The target is a 4-fold beta flower domain-containing protein from Chloroflexota.

Target sequence: MRGLIDRKGEQIGYFVGDKLYTMDGEYTGRLEGEYIVNLAGERVWRVVGQGVYSLDQSETIGYISGAPLEHDD

Starting minibinder: GSKEKLSIKEFERLSKEFIKKSKNPSKARKIMRIAMLKNGGSSTVEEIIKEMSKKLSKEDFEIFIKILKKVMAAQ

This is the structural model for those sequences.
């Protein structure tokens, strides 16, 4: 199971396959291509390698665990 | 109306501004990241306000509401 880890090292969610859940177990989104999307299909964050960034890429959100670290944006 | 939903861009703008102005930015960041996941397309502004009133200190809640009003007025 891959975790969604914030930049402070706290896990804020987890993936089961491509489906993203909150730590409370609520299905809230999924990984689609280079984006995390919500249940409405709207892009929430951008994924580059295993790094997770805001859509305008001005902010590092965190990373997906079990993947290479340290991507330039 | 009071039943409307925030767009993802509005949520991002709200997040950035609130984290910058919060009395506890580390806690604010965590709360806003979780809110982005939980509220993506499914929560109304009223539901978001209710949740934030429970999670934020009184001071941070007032800051959050001020910024939310600005974000909603700009759209």
């Amino acid at each position: 199971m891959r975790g969604l880890i914030d930049r402070k090292g706290e896990q804020i969610g987890y993936f089961v396959g491509d489906k993203l859940y909150t730590m409370d177990g609520e299905y809230t989104g999924r990984l689609e291509g280079e984006y995390i999307v919500n249940l409405a299909g709207e892009r929430v964050w951008r994924v580059v390698g295993q790094g997770v960034y805001s859509l305008d890429q001005s902010e590092t959100i965190g990373y997906i665990s079990g993947a290479p670290l340290e991507h330039d944006d | 109306g009071s039943k409307e939903k925030l767009s993802i861009k509005e949520f991002e703008r709200l997040s950035k501004e609130f984290i910058k102005k919060s009395k506890n930015p580390s806690k604010a960041r965590k709360i806003m990241r979780i809110a982005m996941l939980k509220n993506g397309g499914s929560s109304t502004v009223e539901e978001i306000i209710k949740e934030m009133s429970k999670k934020l200190s009184k001071e941070d809640f007032e800051i959050f509401i001020k910024i939310l009003k600005k974000v909603m007025a700009a759209q």

All structures and binding changes here are computed predictions, unconfirmed by measurement.

Give a verdict on the binder swap Arg33Tyr: tighter, looser, or the same binding?

Prediction: About the same, so the parent, the best design so far, stays. In helix 2, arginine forms a salt bridge with target Glu59 and leans on Ile61. Tyrosine gives up the bridge but lies against the target's Ile12, Trp45 and Ile61, so nonpolar contact may offset the lost charge pair.

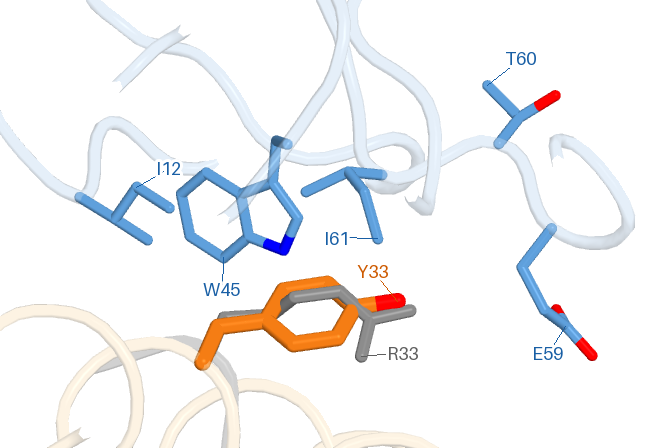
Arg33Tyr, with the old side chain gray, the new one orange, and target residues including Ile12, Trp45, Glu59 and Ile61 blue. Each close-up shows one of several predicted models, with close polar atoms joined by dashes; a bond that most other predictions lack is treated as absent in the text.

If I introduce Lys30Arg + Gly40Ala, does binding go down?

Prediction: No, it holds about steady, and neither swap is kept. Lys30 in helix 2 pairs with target Glu10, which arginine only grazes. Loop position 40 brushes target Asn38 either way. Binder Lys16 also loses its bridge to target Asp56, suggesting neither charge pair is essential.

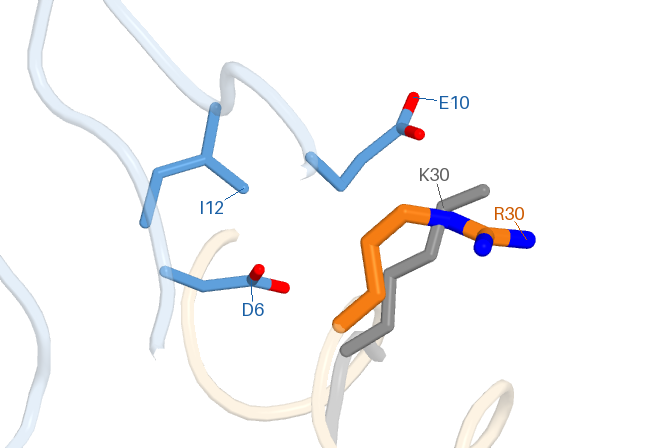
Lys30Arg beside target Asp6, Glu10 and Ile12.

Is Met36Gln a stronger binder, a weaker binder, or no change?

Prediction: Stronger, and it becomes the parent. This helix 2 methionine touches target Val44 and Trp45, while glutamine keeps only Trp45. Binder Arg33 now also reaches Trp45, and binder Glu12 meets target Ser54, although Lys16 loses its bridge. The polar side chain may let its neighbours settle more closely.

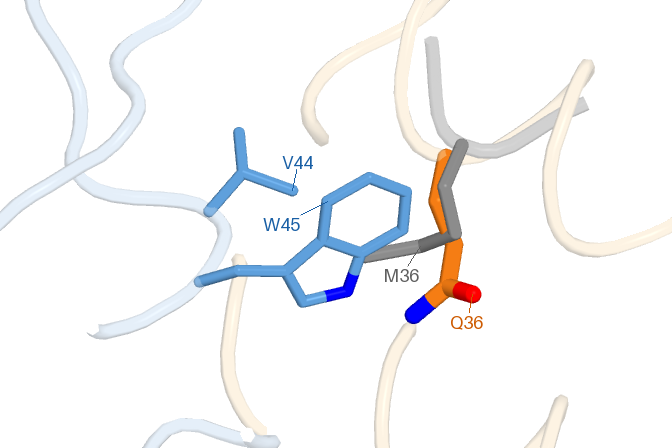
Met36Gln beside target Val44 and Trp45.

What is the verdict on Ser42Val: tighter, looser, or the same?

Prediction: Tighter, so it joins Gln36 in the parent. In the loop after helix 2, serine skims target Glu42, whereas valine skims target Asn38 and Ala40. Such faint contacts do not explain the gain.

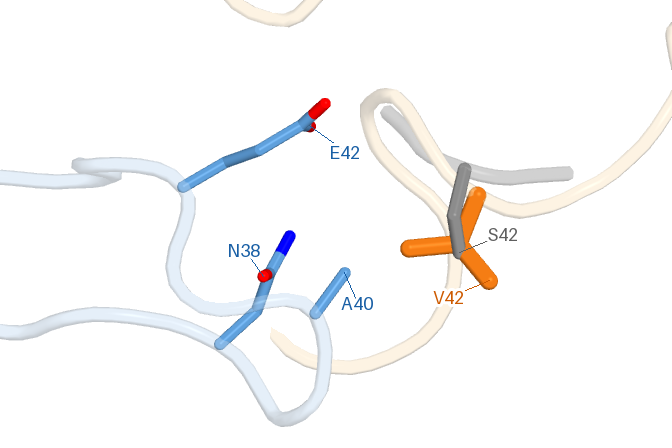
Ser42Val beside target Asn38, Ala40 and Glu42.

If I introduce Glu12Arg + Lys16Glu, does binding drop?

Prediction: Yes, sharply, and the pair is discarded. In helix 1, Glu12 hydrogen-bonds to the backbone of target Leu55 and Asp56, and Lys16 to target Ser58. The variant has no reliably modelled placement. Arginine cannot accept hydrogen bonds as glutamate does, and Glu16 adds negative charge near an acidic loop, so either could be responsible.

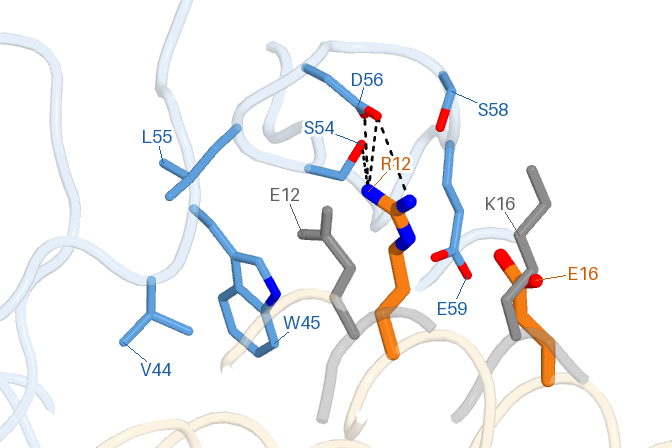
Glu12Arg + Lys16Glu near target Ser54, Leu55, Asp56, Ser58 and Glu59.

Where does Arg33Tyr fall on the present parent: stronger, weaker, or no change?

Prediction: Much weaker, so arginine stays. Tyrosine keeps the contacts with target Ile12, Trp45 and Ile61, adds Asp6, and replaces the Glu59 salt bridge with a hydrogen bond. Binder Glu12 stops nestling against target Leu55. Arginine already reaches all three nonpolar residues in this parent, so the ring may have little left to offer for the lost charge, unlike in round one.

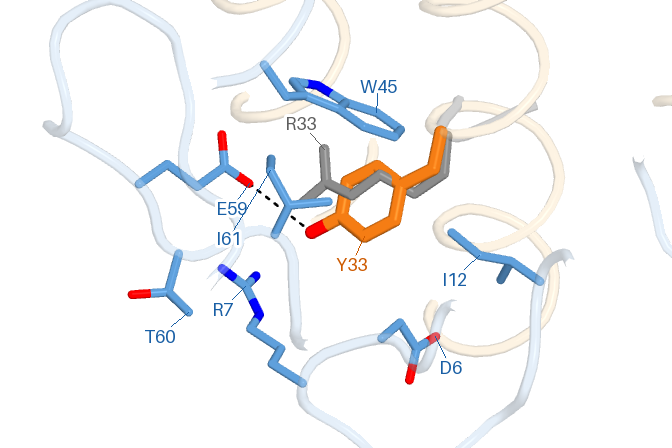
Arg33Tyr among target Asp6, Ile12, Trp45, Glu59 and Ile61.

Does Ser43Ala bind tighter, looser, or the same?

Prediction: Looser, and it is dropped. Neither side chain at this loop position makes lasting contact with the target. Serine's hydroxyl might help start the binder's next helix, but the interface offers no explanation.

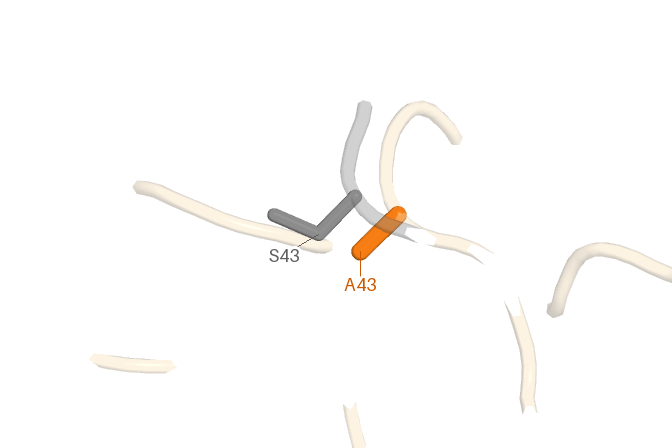
Ser43Ala, with no target residue near enough to draw.

If I introduce Val42Glu, does binding go down?

Prediction: Yes, it drops, so valine stays. Its light touch on target Asn38 and Ala40 gives way to a carboxylate close to the target's own Glu42. Repulsion probably outweighs a new contact between binder Ile34 and target Ile12.

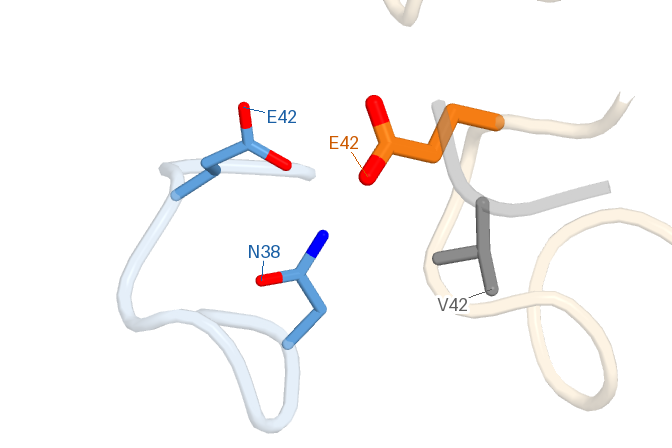
Val42Glu near target Asn38 and Glu42, with the old binder overlaid on the new pose.

Sort Ile8Leu into one of three bins: stronger, weaker, or no change.

Prediction: Much weaker, and the parent stands. Both residues sit in helix 1 against target Glu42 and Val44, but with leucine, binder Glu12 no longer rests on target Leu55. The different branching may shift the helix, though the contacts scarcely account for so large a loss.

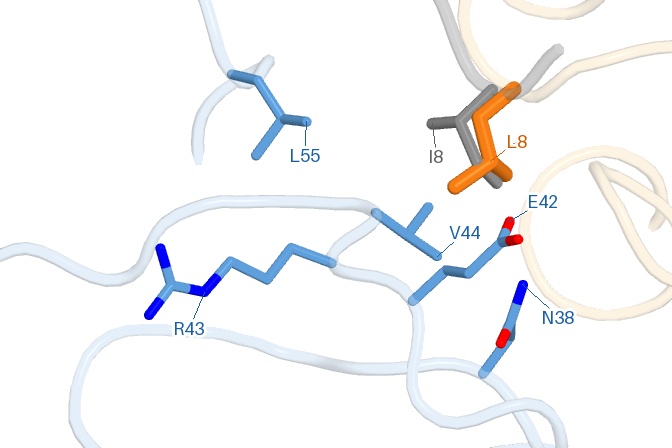
Ile8Leu near target Glu42, Val44 and Leu55.

What is the verdict on Glu12Asn + Arg33Tyr?

Prediction: Far looser, so neither is kept. The shorter asparagine loses the backbone bonds to target Leu55 and Asp56, and binder Lys16 lets go of target Ser58. Tyrosine again trades the Glu59 salt bridge for a hydrogen bond. Since it is very costly alone on this parent, asparagine's share is unclear.

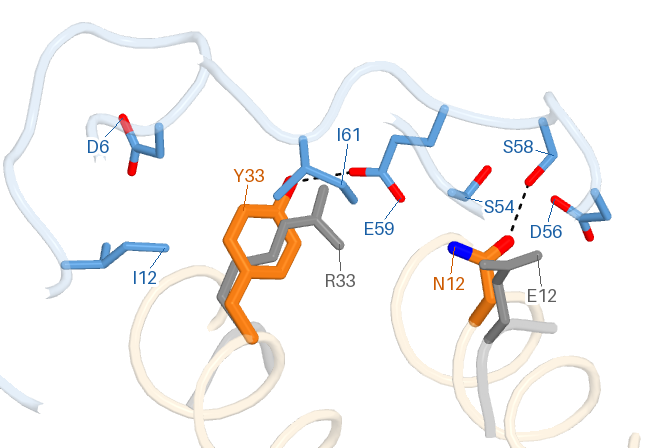
Glu12Asn + Arg33Tyr among target Ile12, Ser54, Asp56, Glu59 and Ile61.

If I introduce Ser2Leu, does binding fall?

Prediction: No, it stays about level, and serine remains. Neither residue at the binder's N-terminal end stays in touch with the target, so the added hydrophobic bulk presumably has nothing to cover.

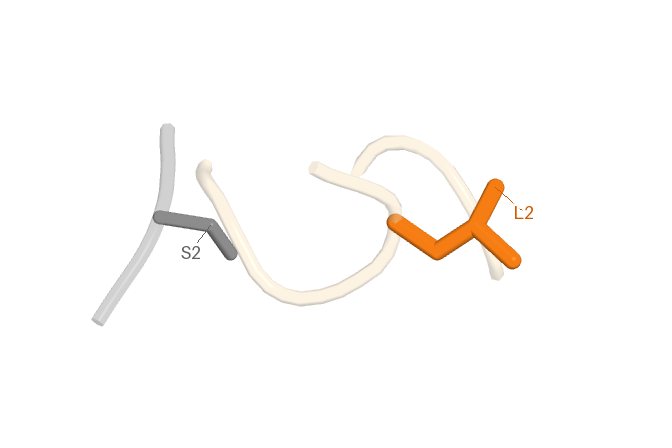
Ser2Leu, with the old binder overlaid on the new pose and no target residue near enough to draw.

Is Lys38Ala stronger, weaker, or no change?

Prediction: Much weaker, and it is set aside. This helix 2 lysine lies along target Glu26 and forms a salt bridge with it. Alanine has neither the reach nor the charge, and only grazes target Thr28, which likely explains the loss.

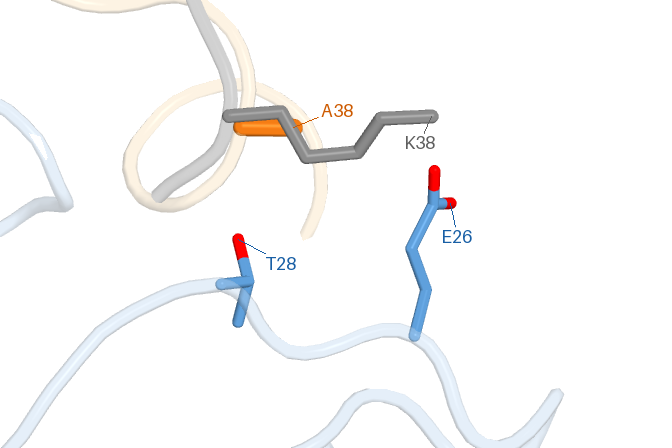
Lys38Ala beside target Glu26 and Thr28.

And the verdict on Lys38Arg: tighter, looser, or the same?

Prediction: About the same, so lysine stays. Arginine fits less snugly against target Glu26 but preserves the salt bridge. Together with the alanine result, this suggests that a long, positive side chain is what matters.

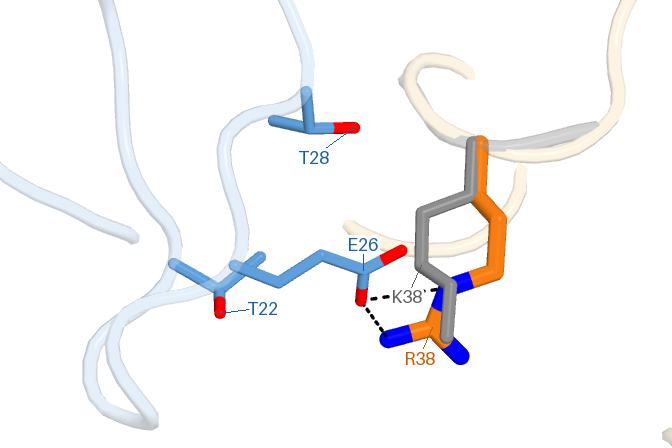
Lys38Arg beside target Thr22, Glu26 and Thr28.

If I introduce Glu12Pro + Gln36Phe, does binding go down?

Prediction: Yes, steeply, and both are dropped. The parent's Glu12 bonds to the target's backbone and Gln36 rests on target Trp45, but the variant finds no convincing bound arrangement. Proline could distort helix 1 and phenylalanine could crowd Trp45; the effects cannot be separated.

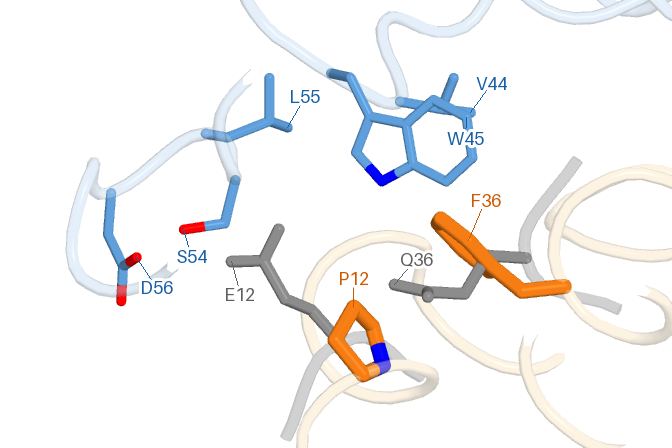
Glu12Pro + Gln36Phe near target Val44, Trp45, Ser54, Leu55 and Asp56.

Which bin takes Gly1Ser + Ile65Val: stronger, weaker, or no change?

Prediction: Stronger, and both enter the parent. Position 1 is at the N-terminus and position 65 in helix 4, and neither holds a contact with the target before or after. Any benefit is presumably indirect and cannot be assigned to one swap.

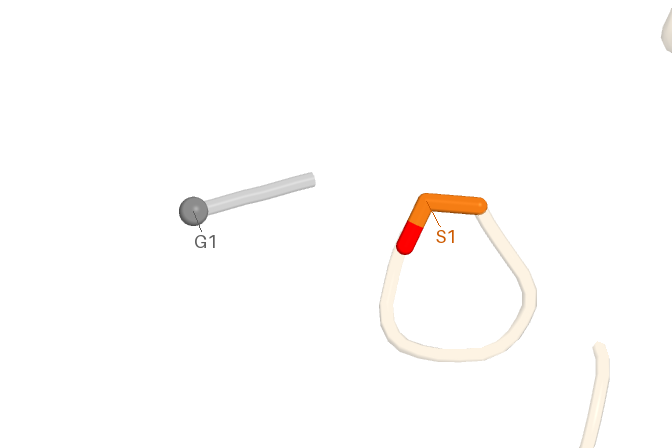
Gly1Ser, with the old binder overlaid on the new pose and no target residue near enough to draw.

Does Glu12Gln + Arg33Tyr bind tighter, looser, or the same?

Prediction: Far looser, leaving the parent unchanged. Glutamine keeps the backbone bond to target Leu55, adds one to Val44, and removes the like charge near Asp56. Tyrosine again forfeits the Glu59 salt bridge, while binder Arg29 ends up near the target's positive Arg7 and Lys8. Tyrosine's earlier cost makes it a suspect, but glutamine is untested alone.

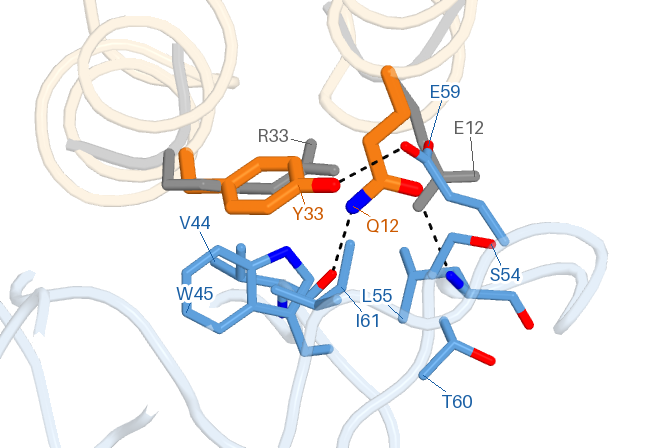
Glu12Gln + Arg33Tyr among target Val44, Trp45, Leu55, Glu59 and Ile61.

If I introduce Lys16Met, does binding drop?

Prediction: Yes, greatly, so lysine stays. In this parent the helix 1 lysine only brushes target Ser58 and Glu59, while methionine presses against Glu59. A positive charge beside this acidic loop may help even without a fixed salt bridge.

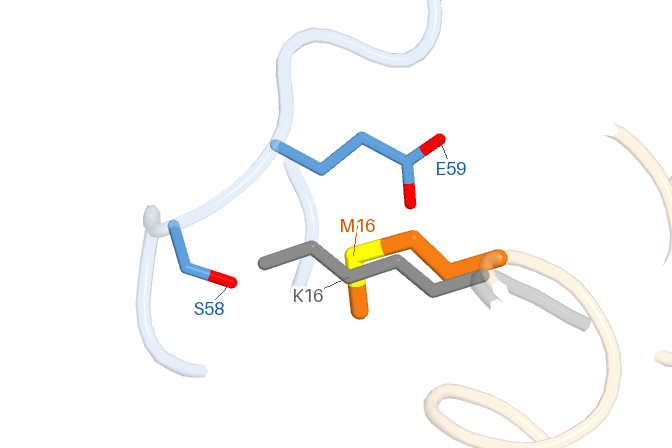
Lys16Met beside target Ser58 and Glu59.

The best design overall carries Gly1Ser + Met36Gln + Ser42Val + Ile65Val. It is predicted to bind far better than the starting design, with a confidently modelled interface.

Final sequence: SSKEKLSIKEFERLSKEFIKKSKNPSKARKIMRIAQLKNGGVSTVEEIIKEMSKKLSKEDFEIFVKILKKVMAAQ

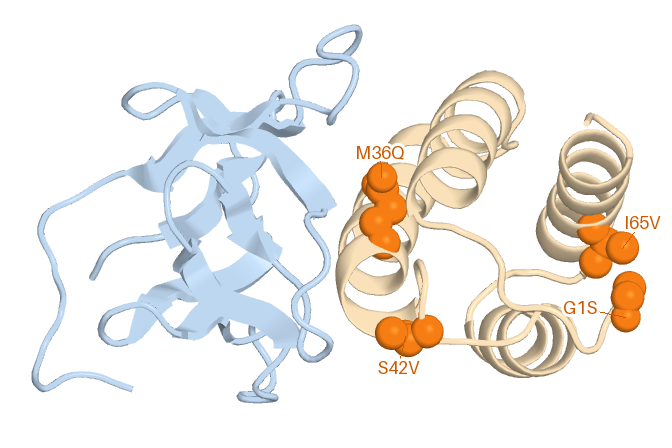
The final complex, with the target pale blue, the binder pale orange, and side chains that differ from the start as orange spheres.

What does this target want from a binder?

The predictions favor nonpolar contact around target Trp45, flanked by positive side chains facing acidic residues. On binder helix 2, Arg33 covers the target's Ile12, Trp45 and Ile61 while pairing with Glu59. Glutamine suits position 36 better than methionine, and position 38 needs lysine or arginine for target Glu26. Binder Leu37, against target Leu20, Thr28 and Trp45, and binder Arg29, paired with target Asp6, also carry the modelled interface but are never varied.

On helix 1, the predictions favor isoleucine at 8 against target Val44 and lysine at 16 near the acidic loop. Glu12 bonds to the backbone of target Leu55 and is worth keeping, although its replacements all come with a second swap. In the binder's loop, Val42 and Ser43 are preferred.

The changes to avoid, by these predictions, are glutamate at binder position 42, loss of the positive side chain at 16 or 38, leucine at 8, alanine at 43, and tyrosine at 33 once Gln36 and Val42 are in place.